A tyrosine on a loop is the landmark of this site on the target, a C-type lysozyme inhibitor domain-containing protein. Much of the remaining surface is helical and rich in charged side chains.

Target sequence: MITAKGLILALSATSPLAMADEGPSFDCAKAQGVEKQVCQSAELSAMDRRLAEVYKKSLAATDAATQKRLRAEQRGWLKARDECWKASDQNQCLTLSYQMRLVELQIESGAVVAPKPVEFVCGDNRKPFTAVFYNDLEPNAAVLTFAGDQSIAIIQRAASGAHYSNDGVDFWEHQGEAKVAWYGTQMTCKVAS

Starting minibinder, 63 residues: MRRLRQFALSLEDPEDIRKFIEFLEKRMKEMMEKGIGAEDPLFYEYWIFLKMLYYKLERKMGE

In silico complex, binder last:
């Protein structure tokens, strides 16, 4: 006797489809290297899916010259991301890699209006330092420029002030003074008045 | 580390960039064979510039 267990199939239809929506943009059955870690992390998978969407939107919103640059950068970004296998903390490396690329795509595609730069004066070198704080991006970020050299830093939790970092830069501002590590150079900077 | 960054940023010819990438990859491989990894300051320096140079190489090849 066939029991009409279509009710069981209907119950399985209420199973969390969130798993299908939370996967990365690539086929995890074919994942290699650090992609296996992305597949194993709901947070990294969500960032990968979002990055794929932002990348597609960025291409659609820009001219041919910008599209060519964005595609070239995406190829280079993938190689840089894959170097996270060398990191002491691979999840942290992957998280930073995705965060920085998300910010970069949104800025370069014109998806956000750049805020006003904040000018700083650092140490005895008197070289220009500026910070542009993107508080309306997810993740929150700062574009830091020191003597024409630019780096994107991602917001960090801080007990006080505003803390931004990446793998070569640390910027921690409190009440108009910033402690800066710039690729091995330590500086104390103050907001220019 | 900053001087190495400034040198890497100065490279414009894709062949020069590729050559510097190969140099970094060789040095890092030799270090890893001796058990040296990302907690070492020099290895870490090479590693962050290698990642930047992958970006730069792709951009310069596309010009």

All structures and effects on binding here are computed predictions, not measurements, and may be mistaken.

In what follows, positions up to 63 are the binder's, and all higher numbers are the target's. The binder's first helix meets the landmark tyrosine, Y183, its second touches W85 and K86, and its third runs along the helical surface from K68 to K86. Each candidate is made from the current lead, initially the starting design, and compared with it.

The first candidate carries M28E, E39N and Y55Q. Binder M28 rests against target K86, E39 grazes S88, and Y55 lies over E73, G76 and W77 while hydrogen bonding to E104. Predicted affinity falls sharply. No reliable bound arrangement emerges, so lost nonpolar packing at positions 28 and 55 is only a possible cause.

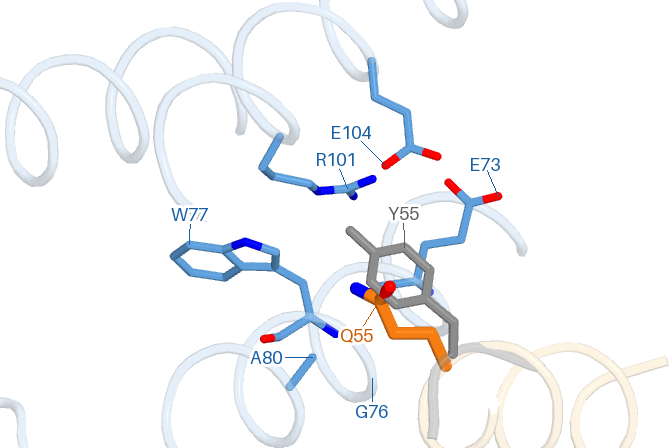
Y55Q overlaid on the lead's pose near target E73, W77 and E104, with the old side chain gray, the new one orange and target residues blue. Each close-up shows one of several predicted models, with close polar atoms joined by dashes; a bond that most other predictions lack is treated as absent in the text.

Next come R2L and W47Y. Binder R2 touches F146 and shares a backbone hydrogen bond with Y183. W47 nestles among E83, K86, A87 and C93, bonding to the backbone of E83. The pair is predicted to diminish binding greatly, and the binder's placement becomes uncertain. Tyrosine's hydroxyl may suit that niche poorly, though R2L could also be responsible.

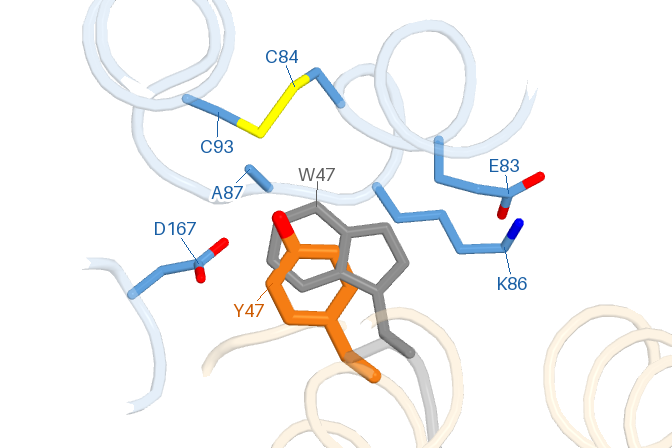
W47Y among target E83, K86, A87 and C93.

L9E and R59F alter a leucine that brushes target D149 and an arginine that leans on E73. Together they are predicted to be very harmful. There is no trustworthy structure to inspect, but adding a negative charge and removing a positive one, each near an acidic residue, is plausibly unfavorable.

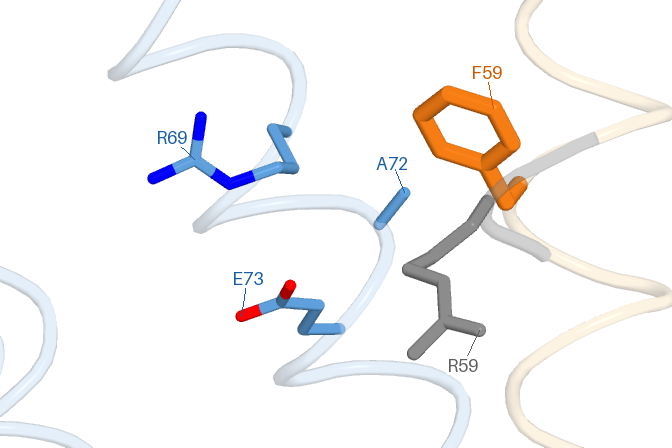
R59F beside target R69, A72 and E73.

Another candidate combines R2N, at the contact with F146 and Y183, and L50Y, where the leucine only just reaches E83. Predicted affinity drops steeply, and the complex cannot be modelled with confidence. A bulky ring at position 50 might crowd the target helix, but its effect cannot be separated from that of R2N.

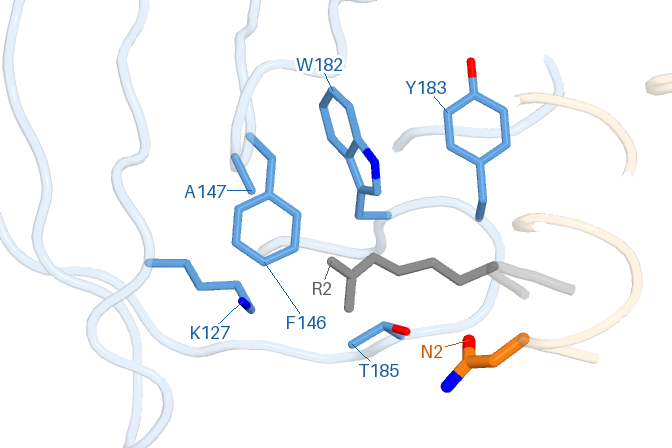
R2N overlaid on the lead's pose near target F146, W182 and Y183.

A38D, I48R and L50M arrive together. Binder A38 touches A87, I48 sits against D167, and L50 skims E83. The result is a large fall in predicted affinity. Yet D38 hydrogen bonds to S88, M50 packs against E83, and R48 forms a salt bridge with D149 and hydrogen bonds to Q150 and Y183. Meanwhile M1 and R2 lose their hold on Y183 and F146, suggesting that new polar contacts need not repay what they disturb.

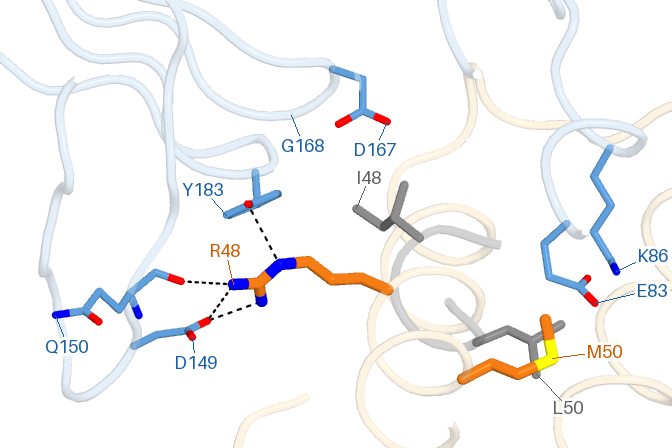
I48R and L50M with target E83, D149, Q150, D167 and Y183.

Consider M28Y with E58D. The methionine lies against K86, while the glutamate lines A72, R75 and G76 and forms salt bridges with R75 and K79. This combination is predicted to be strongly harmful, leaving no dependable pose. Aspartate keeps the charge but shortens the reach, and tyrosine is bulkier and stiffer than methionine; either could spoil the fit.

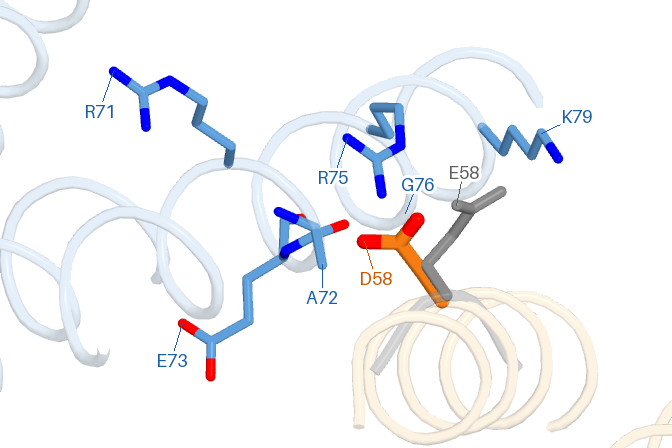
E58D overlaid on the lead's pose near target R75, G76 and K79.

W47F and I48L change neighbors on the third helix, one in the niche between E83 and C93, the other against D167. Predicted affinity falls a long way. F47 retains E83, K86 and A87 but lacks the C93 contact and the hydrogen bond. L48 touches D167 and Y183, while M1 and R2 again let go of Y183. Reshaping position 48 may unsettle the first helix.

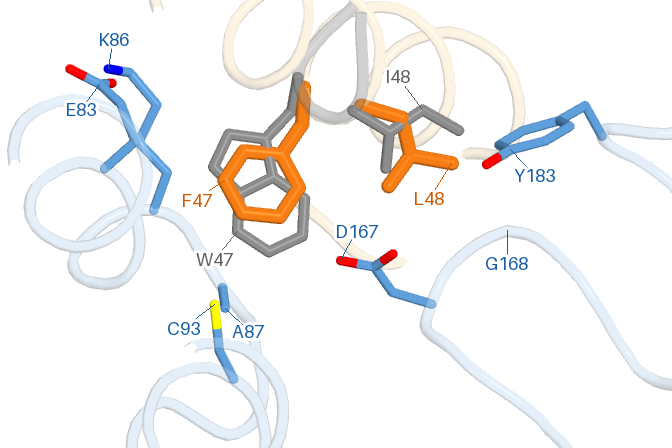
W47F and I48L near target E83, K86, C93, D167 and Y183.

The next candidate pairs W47F, in that same niche, with Y55R, replacing the tyrosine that covers E73, G76 and W77 and bonds to E104. Predicted affinity rises, and this becomes the current lead. F47 reaches C93 as well as E83, K86 and A87, so tryptophan's hydrogen bond appears dispensable here. R55 stretches across G76, W77 and A80 to form a salt bridge with E104. That pairing may outweigh repulsion from nearby target R101, although neither substitution is tested alone.

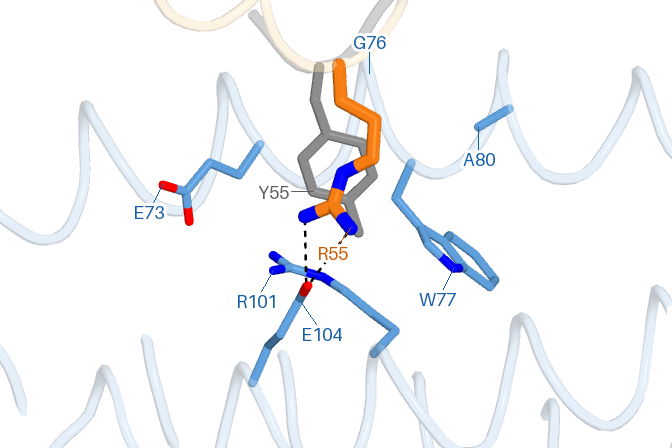
Y55R with target G76, W77, A80, R101 and E104.

R2E, F47V and F49K follow. In the current lead, R2 meets F146 and Y183, F47 fills the niche by K86, and F49 rests on Y183. The trio is predicted to diminish binding severely. The binder adopts a different pose, with E2 close to the like-charged E73 and neither V47 nor K49 in lasting contact. Removing both aromatic rings probably takes away support for the original arrangement.

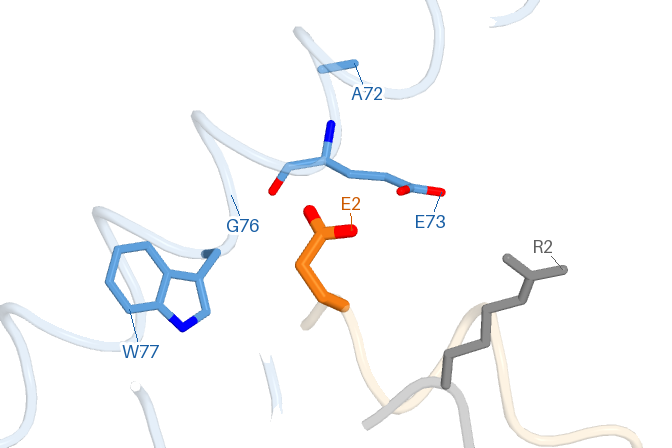
R2E near target A72, E73, G76 and W77, with the old binder overlaid on the new pose.

I48H and G62Q replace an isoleucine now touching both D167 and Y183, and a glycine whose backbone bonds to K68. Predicted affinity plunges, and no convincing complex is found. A flat, polar histidine may be a poor stand-in for branched isoleucine, though G62Q may contribute.

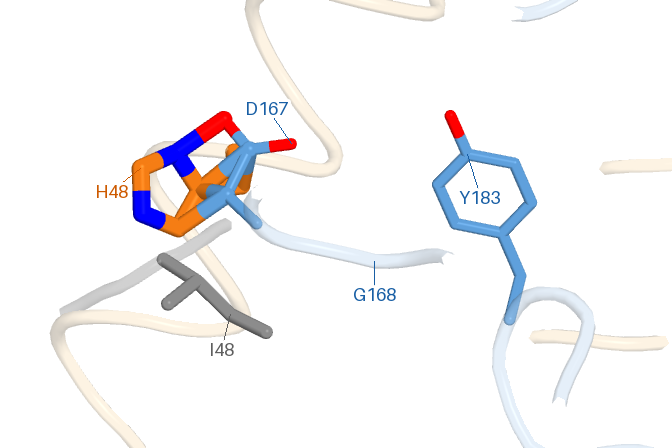
I48H beside target D167, G168 and Y183.

M28Y returns, this time with R55Y. Binder M28 contacts K86, and R55 spans G76, W77 and A80 and pairs with E104. The substitutions are predicted to be highly harmful, with no well-defined binding mode. Because the starting design docks with tyrosine at 55, suspicion leans toward M28Y, although losing the salt bridge could add to the cost.

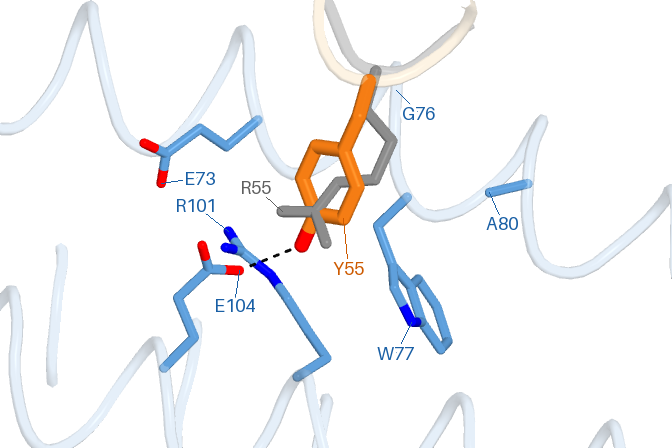
R55Y with target G76, W77, A80 and E104.

Now take R5Y, E25D and G62A. Binder R5 forms a salt bridge with D149 and hydrogen bonds to Y183 and the backbone of Q150. E25 sits near the like-charged E83, and G62 bonds through its backbone to K68. These substitutions are predicted to boost binding, and all three pass into the current lead. Y5 packs against W182 and Y183 and hydrogen bonds to W182. D25 remains near E83 but gains a salt bridge with K86, while A62 keeps the bond to K68. Binder M1 and R2 now touch G184 and M52 reaches Y183, although R2 loses its backbone bond. Aromatic packing, the new charge pair and alanine's preference for helices could all contribute.

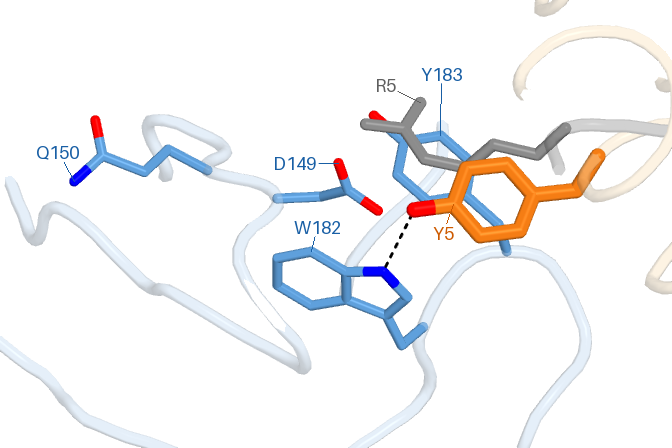
R5Y among target D149, Q150, W182 and Y183.

M1Q, K51E and A62E are tried next. M1 lies against Y183 and G184, K51 touches A80 and forms a salt bridge with D167, and A62 holds the backbone bond to K68. Predicted affinity falls heavily, and the binder cannot be placed reliably. Charge reversal at 51 is a likely cause, since it would turn attraction to D167 into repulsion.

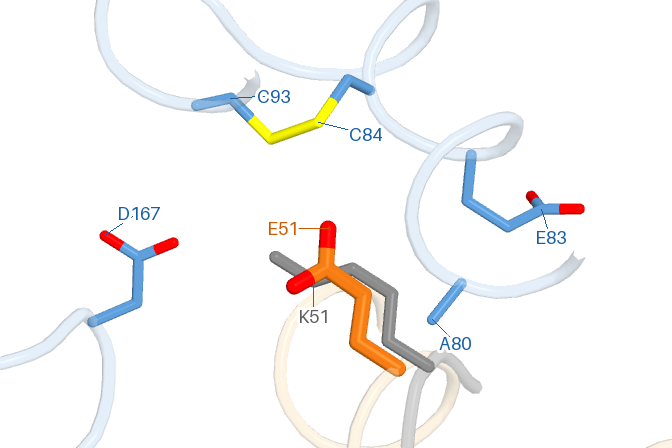
K51E near target A80, E83 and D167.

The following candidate has R2Q, Y44I and R55T. R2 contacts G184 and T185, Y44 rests on D167 and bonds to its backbone, and R55 crosses W77 toward E104. Predicted affinity is about unchanged, so the current lead stays. Q2 keeps its neighbors and bonds to the G184 backbone, I44 loses steady contact, and T55 touches only E73. Binder Y54 gains packing on G76 and A80 and a hydrogen bond to E83, which may offset the losses.

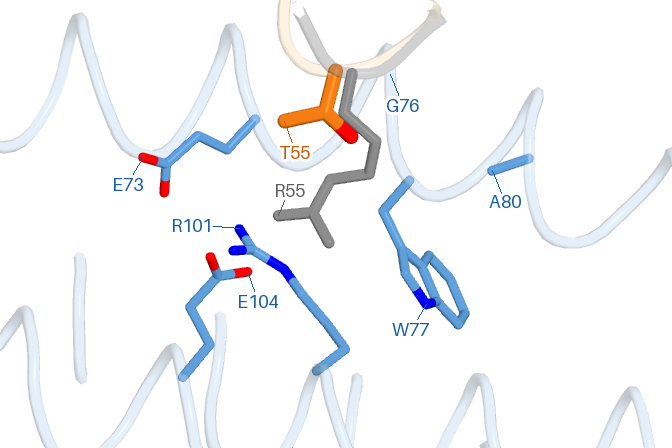
R55T with target E73, G76, W77 and E104.

R2K, M52A and R55I alter the contact with G184 and T185, the methionine against Y183, and the arginine paired with E104. The set is predicted to be harmless, but brings no gain and is not kept. K2 and I55 preserve the old packing, while positions 52 and 48 lose touch with Y183. Binder R59 now forms salt bridges with E73 and E104, perhaps covering for the missing arginine.

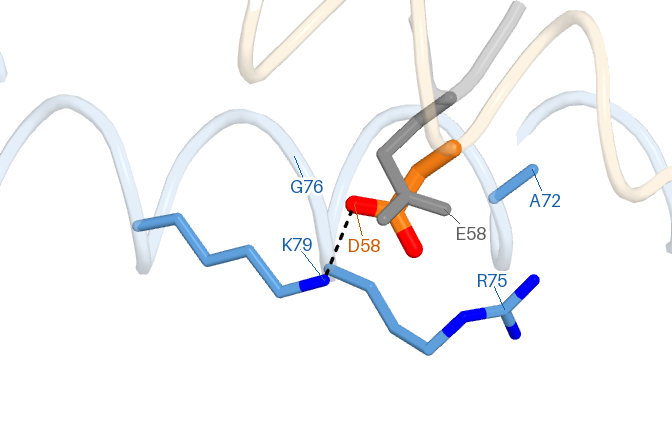
E58D beside target A72, R75, G76 and K79.

Consider K29R with Y54H.Before that pair is tried, however, and just ahead of the R2K candidate, the same current lead receives R2I, I48Y and E58D. R2 touches G184 and T185, I48 lies against D167 and Y183, and E58 pairs with R75 and K79. Predicted affinity falls sharply. Y48 adds a hydrogen bond to Y183 and D58 keeps the salt bridges, but I2 scarcely reaches T185, M1 leaves G184, and A38 leaves A87 and S88. The binder may shift to accommodate the larger ring or the shorter acid, whereas the R2K, M52A and R55I candidate keeps those outer contacts.

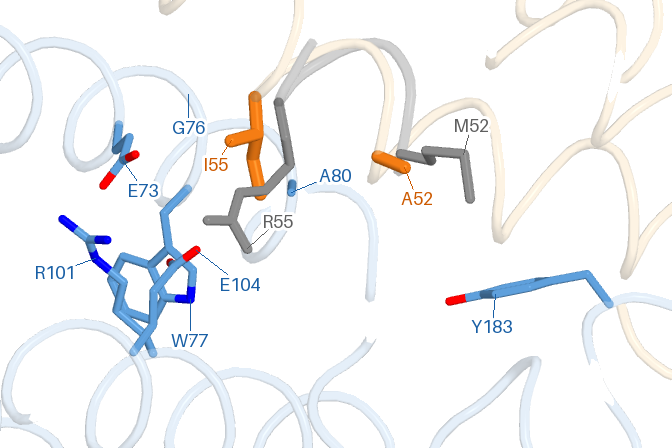
R55I and M52A near target G76, W77, A80, E104 and Y183.

In the K29R and Y54H candidate, the old lysine grazes W85 and the old tyrosine lies against K79 and E83. Predicted affinity holds roughly level, and the current lead stays. R29 packs against W85 but approaches the like-charged K86, while H54 adds contact with A80 and a hydrogen bond to E83. Binder A38 loses A87 and S88, so gains and losses may cancel.

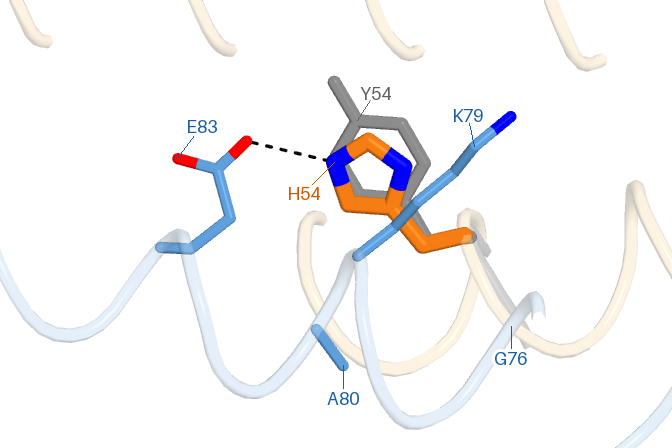
Y54H beside target K79, A80 and E83.

Y54H is also combined with Y5F and L9I. Y54 touches K79 and E83, Y5 meets W182 and Y183, and L9 rests on D149. These substitutions are predicted to make little difference and are not carried forward. F5 retains only Y183, I9 draws back from D149, and H54 again bonds to E83, possibly balancing the lost bond to W182.

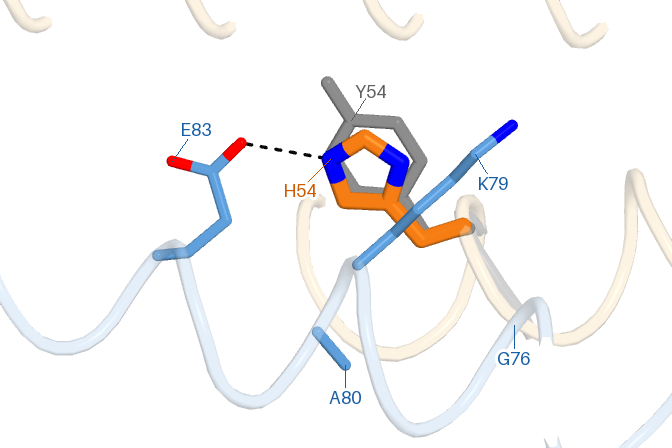
Y54H with target G76, K79, A80 and E83.

The best design overall is the lead carrying R5Y, E25D, W47F, Y55R and G62A, with predicted affinity far above that of the start.

Final sequence: MRRLYQFALSLEDPEDIRKFIEFLDKRMKEMMEKGIGAEDPLFYEYFIFLKMLYRKLERKMAE

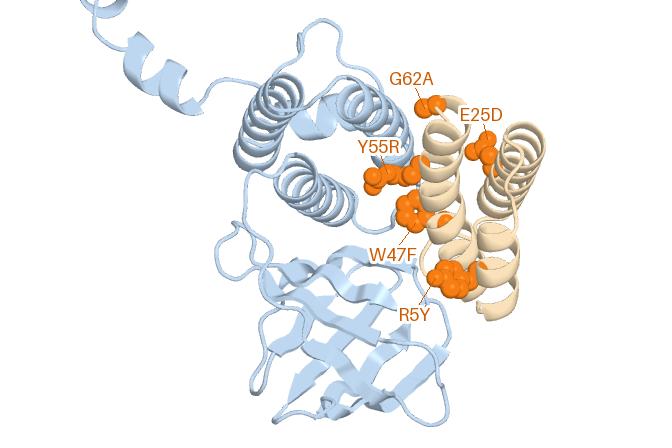
The final complex, with the target pale blue, the binder pale orange and side chains that differ from the start as orange spheres.

The predictions favor a binder whose third helix combines close packing with complementary charge: phenylalanine at 47 in the niche by target K86 and C93, isoleucine at 48, lysine at 51 facing D167, and glutamate at 58 facing R75 and K79. Arginine at 55 suits E104, although threonine and isoleucine are tolerated alongside other substitutions. Around target Y183, the favored design has aromatic rings at 5 and 49; beside K86, it has methionine at 28 and aspartate at 25. Positions 29, 44, 52 and 54 show some latitude, and position 2 accepts long polar side chains.

The predictions argue against replacing M28 or I48, shortening E58, reversing the charge at 51, or stripping the rings from 47 and 49. Each warning rests on candidates with several substitutions, so the recurring patterns at 28 and 48 deserve the most weight.